Side-chain recognition between a minibinder and 6-carboxy-5,6,7,8-tetrahydropterin synthase

The target, bacterial 6-carboxy-5,6,7,8-tetrahydropterin synthase: MDQWVIYKEFYFEAAHQLPNHNGKCRRLHGHSWVGRVYLQGKTLHQHGSQQGMLMDYGEIKKYIQPLLDHYLDHYYLNETTGLENPTSEEIAKWIFNQLEKAGCPNLYAVEIQETCTSGCKYIKD

The starting design, an 82-residue minibinder: GYERFLNILYGVRPGYKRIIYSEMNREQFNEFREAVREAIREGYEDDIAKIVRSLVRRYPDNPFYDEARELLDEAEEAIRRR

Structure prediction before any mutation:
């Protein structure tokens, strides 16, 4: 059976510290992050203004934006997320859990890019 | 310096209020600029360049765009002189 995966990209500037790291990230410093929220579904809207869409991208943004505004963008992640060791993996999982708690429908995965060529994708279950 | 820069953008120490870059007024941007320049003098030009480049790219309509570009150029020049 066919299925669709759609995504919405988002960005934030944040400070973090990885106290258990044996390199540069052990020091407190700022970092620029690129993230993606992935939704998955098997049924598109058949009629109306959303015809042919799994979900309006603006609606996805409405779930993401409160996390940016209150936890991520221009924040110190260790403090605002409560993560002791906020690696990209832990941040992706944290964001996923927050979106799930907020009732984001069809939530499939959250991705966090560490560099232009590397990142992680957290998939629950 | 760099700690001051982190406090301005991220509020990393208790009691510091972060300032949203895109919402800075003139006085706030002047404090930010001073902190950036101090951080470059302290040897944090690599970190500064990465962050300021991202901010410049994200906010091309910022009233302080040209000044932020100048700060980025200062950090990049410091990198080249090493």
């Amino acid at each position: 059976m066919d299925q669709w995966v759609i995504y919405k990209e988002f960005y934030f500037e944040a400070a973090h510290q990885l106290p258990n790291h044996n390199g540069k990230c052990r020091r407190l410093h700022g970092h620029s992050w690129v993230g993606r929220v992935y939704l998955q579904g098997k049924t598109l809207h058949q009629h109306g203004s959303q015809q042919g869409m799994l979900m309006d991208y603006g609606e996805i943004k409405k779930y993401i934006q409160p996390l940016l505004d209150h936890y991520l963008d221009h924040y110190y992640l260790n403090e605002t997320t409560g993560l002791e060791n906020p690696t990209s993996e832990e941040i992706a999982k944290w964001i996923f859990n927050q979106l799930e708690k907020a009732g984001c429908p069809n939530l499939y995965a959250v991705e966090i890019q560490e560099t232009c060529t590397s990142g992680c994708k957290y998939i629950k279950d | 310096g760099y700690e001051r820069f982190l406090n301005i953008l991220y509020g990393v120490r208790p009691g510091y209020k972060r300032i949203i870059y895109s919402e800075m007024n003139r006085e706030q941007f002047n404090e930010f600029r001073e902190a950036v320049r101090e951080a470059i003098r302290e040897g944090y030009e690599d970190d500064i360049a990465k962050i300021v480049r991202s901010l410049v790219r994200r906010y091309p309509d910022n009233p302080f765009y040209d000044e932020a570009r100048e700060l980025l150029d200062e950090a990049e020049e410091a990198i080249r002189r090493r």

The site on the target comprises two strand segments, Y11 to A15 and H29 to S32, together with the loop residues L28 and D73 to Y76 and the helical residue E79. The starting binder meets it with Y2, L6 and Y10 from helix 1, V12, R18 and Y21 from the following loop, and I51, S54, L55 and R58 from helix 3.

All structures and binding effects described here are computed, and none is measured. Each variant is made from the baseline, the best design up to that point, and compared with it. Residues belong to the binder unless identified as the target's.

1. L55→D places a carboxylate in helix 3, where leucine rests against target E13. With this substitution, the binder is predicted to hold the target less firmly. No reliable bound arrangement emerges, so the new contacts are unknown. A plausible cause is the exchange of nonpolar packing for a charged group, here one that could also repel the target's glutamate. The baseline keeps L55.

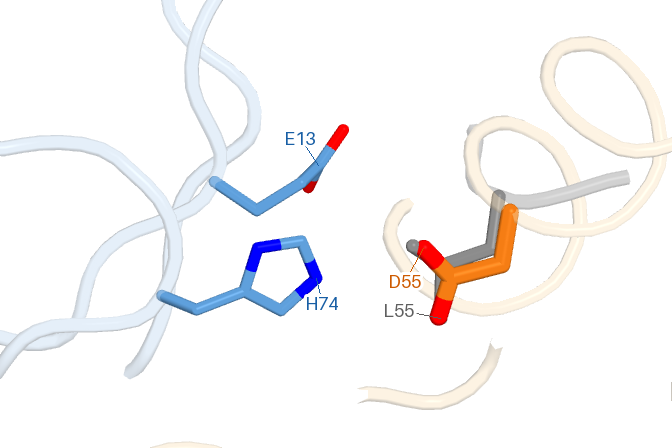
L55→D beside target E13 and H74, with the old side chain in gray, the new one in orange and the target's residues in blue. Throughout, dashed lines are the polar contacts of just the one model drawn; only those that persist from model to model count as bonds in the text.

2. R18→Y replaces a loop arginine that lies against target H74 and Y75, hydrogen bonding to the backbone of the former and to the latter. When it is applied, contact with the target is expected to weaken greatly, and the variant cannot be placed with confidence. Tyrosine offers a flat surface, but probably cannot reproduce the flexible reach and hydrogen-bond donors of arginine. R18 stays.

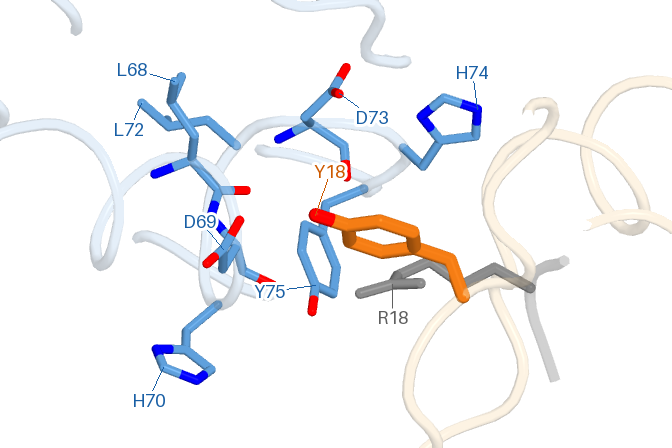
R18→Y, laid onto the earlier design's pose, near target D69, D73, H74 and Y75.

3. R18→V puts a short, branched side chain in place of the same arginine, next to target H74 and Y75. Applied to this binder, it yields a far looser predicted complex of uncertain geometry, and is set aside. The valine side chain cannot form hydrogen bonds, which suggests that nonpolar packing alone is insufficient here.

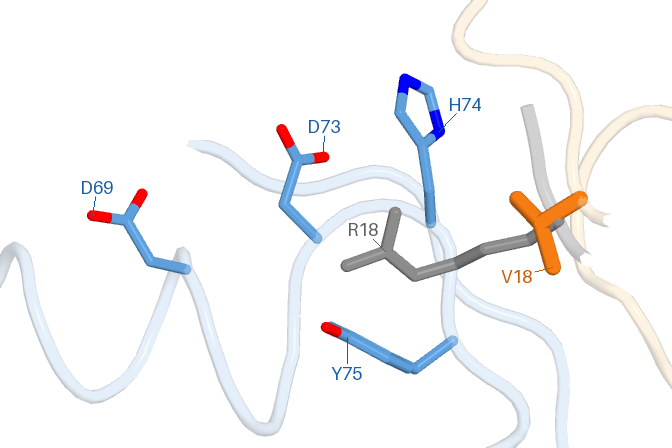
R18→V with target D69, D73, H74 and Y75.

4. L9→E + R18→E changes a helix 1 leucine that only grazes target H74, along with the arginine bonded to target H74 and Y75. Once the pair is introduced, the design becomes a much weaker binder in the prediction, with no dependable placement. Added negative charge near target E13 and D73 may compound the loss of arginine, but the two effects cannot be separated. Neither substitution is kept.

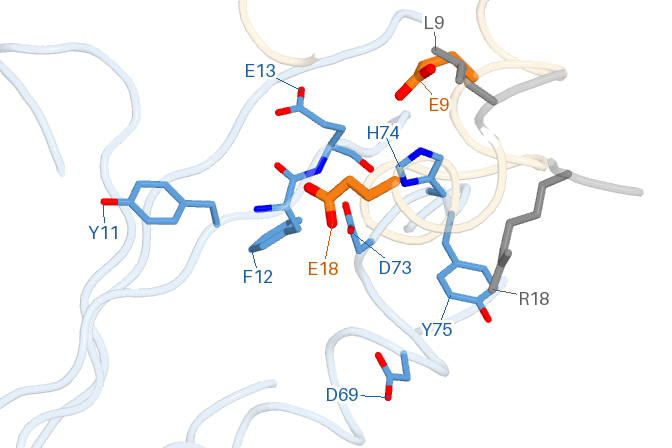
L9→E + R18→E, laid onto the earlier design's pose, near target E13, D73, H74 and Y75.

5. Y10→I alters the helix 1 residue that lies across target E13, A14, A15, G30, H74 and Y75. The binder bearing it is predicted to engage the target more tightly than the baseline does. Isoleucine keeps target A14, A15, H74 and Y75, gives up target E13 and G30, and reaches target Y76. Nearby, L9 settles against target H74, while Y21 ceases to pack there. The patch may prefer a wholly nonpolar group, since a hydroxyl is costly to bury without a partner. This variant becomes the baseline.

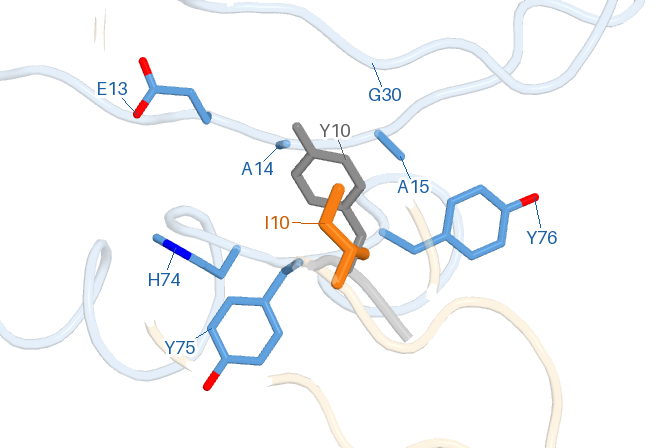
Y10→I among target E13, A14, A15, G30, H74, Y75 and Y76.

6. I10→F + R18→M exchanges the isoleucine on target A14, A15 and H74 to Y76, and the arginine that touches target H74 and hydrogen bonds to target Y75. With both substitutions, the binder is computed to hold the target far less firmly, and its position is unresolved. Methionine is long but lacks arginine's donors. Given the earlier results at position 18, it is the likelier cause, although this variant isolates neither change. The baseline stands.

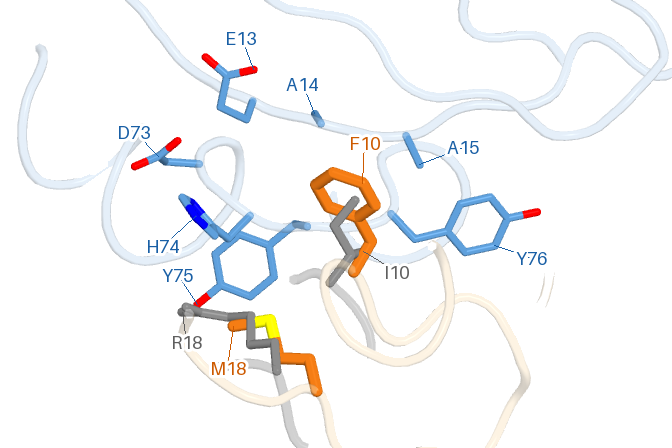
I10→F + R18→M with target E13 to A15 and D73 to Y76.

7. L6→E + Y21→F changes a helix 1 leucine in contact with target L28 and a loop tyrosine whose backbone hydrogen bonds to target H74. When the pair is applied, predicted binding weakens sharply, leaving no trustworthy picture of the complex. A carboxylate would be poorly solvated against the target's leucine, and the missing tyrosine hydroxyl may also matter. Both substitutions are dropped.

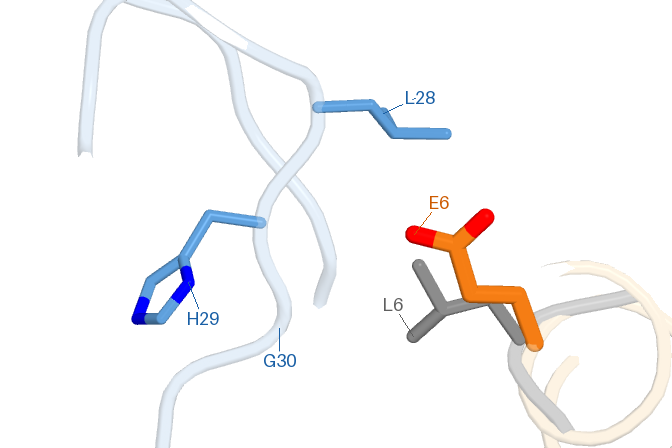
L6→E, laid onto the earlier design's pose, beside target L28, H29 and G30.

8. L9→F + I10→F puts adjacent aromatic rings on helix 1, where L9 touches target H74 and I10 covers target A14, A15 and H74 to Y76. The pair yields a binder predicted to be tighter, and both are carried forward. F9 stays on target H74. F10 leaves target Y76 and regains target E13 and G30, matching the footprint of the original tyrosine without its hydroxyl. Broader nonpolar coverage may explain the gain, though neither ring can be credited alone.

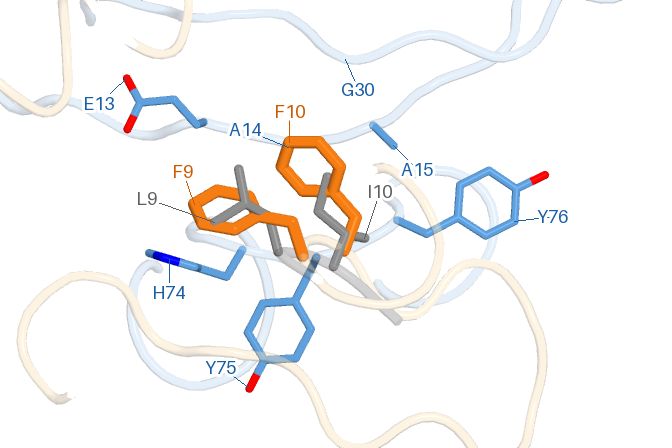
L9→F + I10→F among target E13 to A15, G30 and H74 to Y76.

9. I20→K introduces a positive charge at a loop position where isoleucine leans on target H74. Once it is introduced, the design is expected to become a much weaker binder. Lysine still touches that histidine, but L55 in helix 3 loses contact with target E13. The branched nonpolar side chain may help seat the loop, so that replacing it disturbs other parts of the interface. I20 is retained.

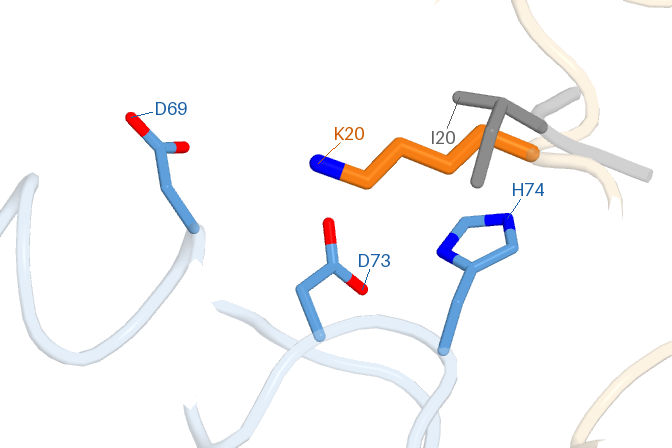
I20→K near target D69, D73 and H74.

10. Y2→H + R18→T affects two separate anchors. Y2, in helix 1, lies against target H29 and hydrogen bonds to the backbone of target G30, while R18 bonds to target H74 and Y75. The binder bearing both substitutions is modelled as engaging the target far less tightly than the baseline does, and has no well-defined bound orientation. Both replacements are polar but shorter, and may fail to reach the original partners. Neither is adopted.

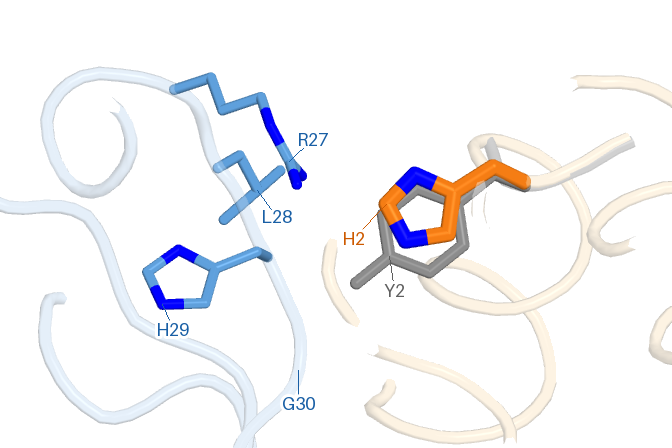
Y2→H, laid onto the earlier design's pose, beside target R27, L28, H29 and G30.

11. Y59→F + N62→F modifies the loop after helix 3, where Y59 just brushes target D73 and N62 has no persistent partner on the target. With this pair, the binder is predicted to hold the target much less firmly. Neither phenylalanine makes lasting contact, so the interface does not explain the loss. The polar groups might instead support the binder's own structure. The baseline is unchanged.

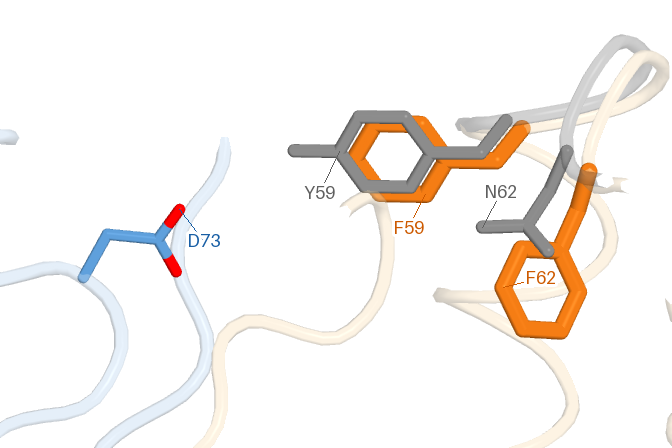
Y59→F + N62→F with target D73.

12. Y21→L replaces the loop tyrosine whose backbone hydrogen bonds to target H74. When it is applied, contact with the target is expected to weaken greatly, and no reliable complex is obtained. Leucine has the same backbone groups, so the tyrosine side chain probably serves to hold the loop in a shape that presents them. Y21 remains.

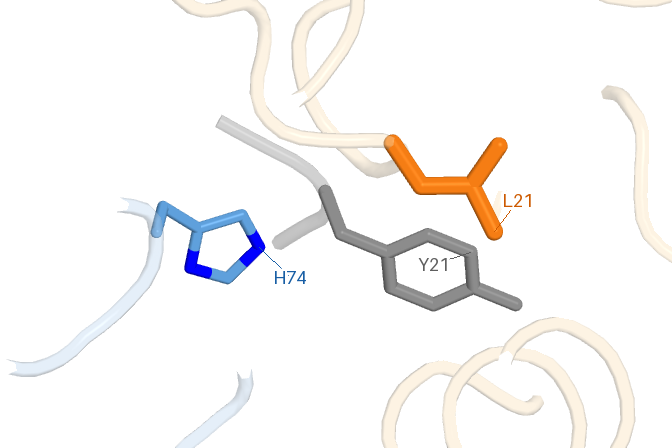
Y21→L beside target H74.

13. V12→M lengthens a loop residue that nestles against target L28 and Y76. Applied to this binder, it yields far looser computed binding. Methionine touches the same residues, while L6 loses its contact with target H29. The longer chain may crowd a space suited to valine and nudge helix 1, though the small change in contacts hardly accounts for so large an effect. V12 is kept.

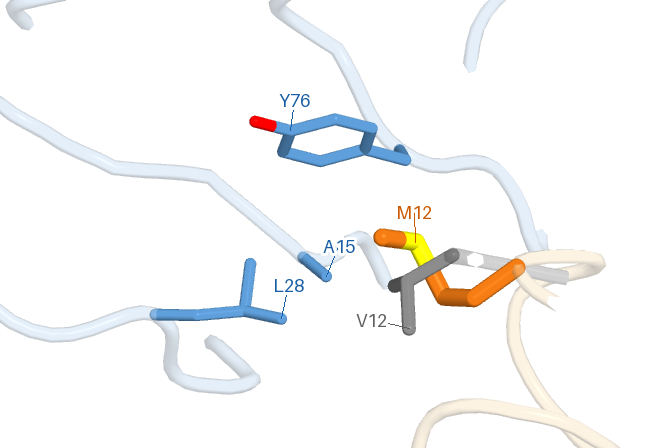
V12→M with target A15, L28 and Y76.

14. R18→N substitutes a small amide for the arginine that packs against and hydrogen bonds to target H74 and Y75. Once it is introduced, the design becomes a far weaker predicted binder whose placement is uncertain. Asparagine can donate hydrogen bonds, so length or positive charge appears to matter as well. The baseline retains arginine.

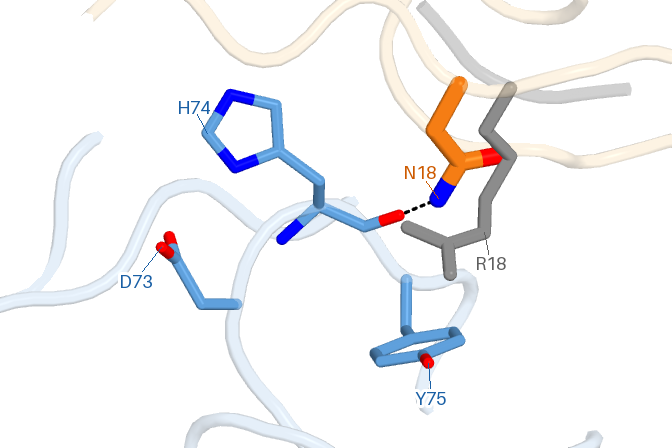
R18→N near target D73, H74 and Y75.

15. L55→K sets an amine where the helix 3 leucine meets target E13. The binder bearing it is predicted to engage the target less tightly than the baseline does. Yet lysine forms salt bridges with target E13 and D73 and both touches and hydrogen bonds to target H74, while F10 loses contact with target G30. The new interactions may not repay the cost of desolvating a charge, especially as R58 already pairs with the same carboxylates. Leucine, favored over both aspartate and lysine, stays.

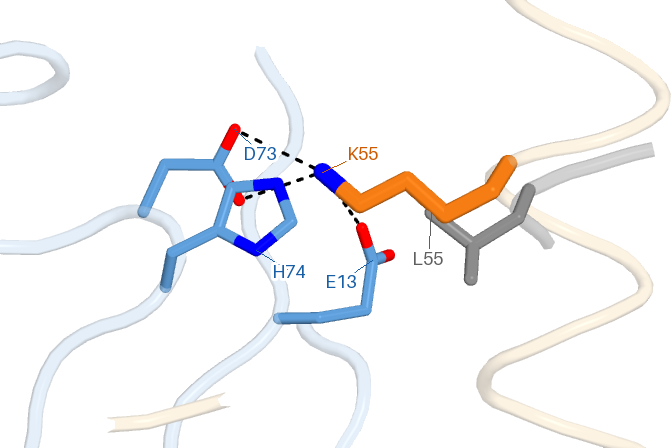
L55→K with target E13, D73 and H74.

16. K50→E reverses the charge of a helix 3 residue that scarcely reaches target S32. With this substitution, the binder is predicted to hold the target more firmly. Glutamate fits against target H31 and S32 and hydrogen bonds to the histidine and to the serine's backbone, while its own backbone bonds to the serine. A carboxylate accepts hydrogen bonds where lysine's amine donates them, and that probably suits this stretch of strand. E50 enters the baseline.

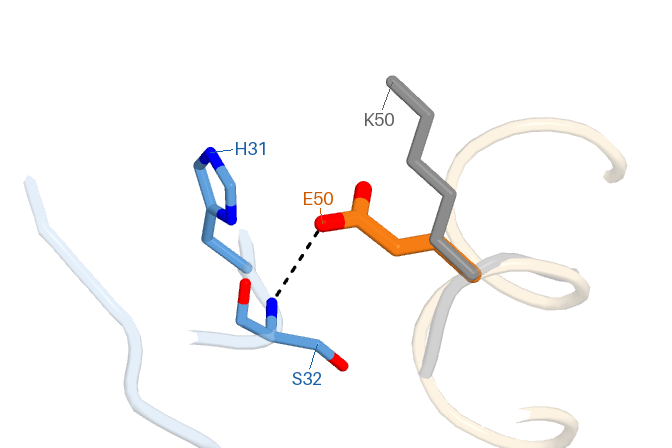
K50→E beside target H31 and S32.

17. R18→A + Y59→F truncates the arginine on target H74 and Y75 and removes the hydroxyl from the tyrosine that skims target D73. When the pair is applied, binding is expected to weaken greatly. A18 merely touches target H74, and F59 has no stable target partner. F10 trades target H74 and Y75 for target H31, and Y21 loses its backbone bond to target H74. F9 gains contact with target E13 and a backbone bond to target H74. The rearrangement suggests that arginine helps keep its neighbors in register, although Y59→F may contribute. Neither is kept.

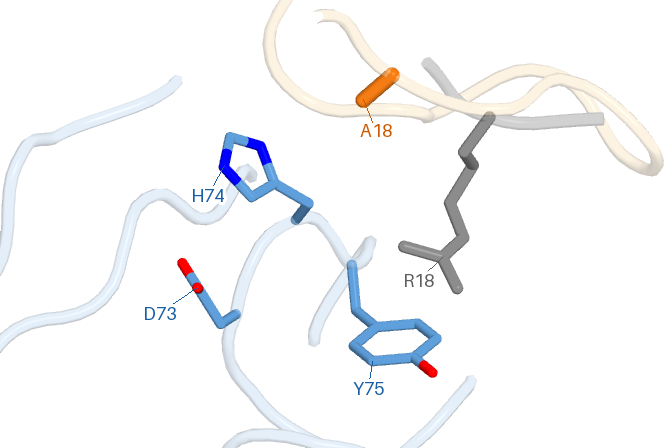
R18→A near target D73, H74 and Y75.

The best design overall is variant 16, which differs from the start by L9→F + Y10→F + K50→E and is predicted to bind far more tightly.

Its sequence: GYERFLNIFFGVRPGYKRIIYSEMNREQFNEFREAVREAIREGYEDDIAEIVRSLVRRYPDNPFYDEARELLDEAEEAIRRR

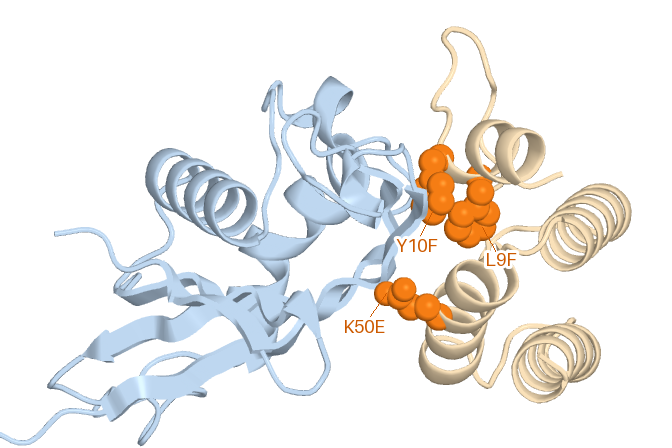
The whole final complex, with the target in pale blue, the binder in pale orange and the side chains that differ from the start as orange spheres.

The predictions favor a nonpolar center bordered by well-placed polar groups. At the center, position 10 covers target A14, A15, H74 and Y75 and prefers a hydrophobic side chain: isoleucine outranks tyrosine, and phenylalanine at both 9 and 10 does better still. In the loop, arginine at 18 supplies reach and hydrogen bonds to target H74 and Y75, and every variant lacking it fares far worse. The loop also favors compact valine at 12, nonpolar isoleucine at 20 and tyrosine at 21.

On helix 3, the favored design presents glutamate at 50 to target H31 and S32, and leucine at 55 to target E13. It also keeps I51 on target G30, S54 bonded to target E13, and R58 paired with target E13 and D73, although no variant tests these. Y2 and L6 cover target L28 to G30 and appear worth preserving, as do Y59 and N62 outside the main interface, but the evidence for all four comes from paired substitutions.

The predictions disfavor replacing R18, putting a charge on the nonpolar contacts at 20, 55 and probably 6, lengthening V12 to methionine, and exchanging Y21 for leucine. They also caution against judging a substitution by its new bonds alone, since lysine at 55 adds salt bridges and still lowers the expected affinity.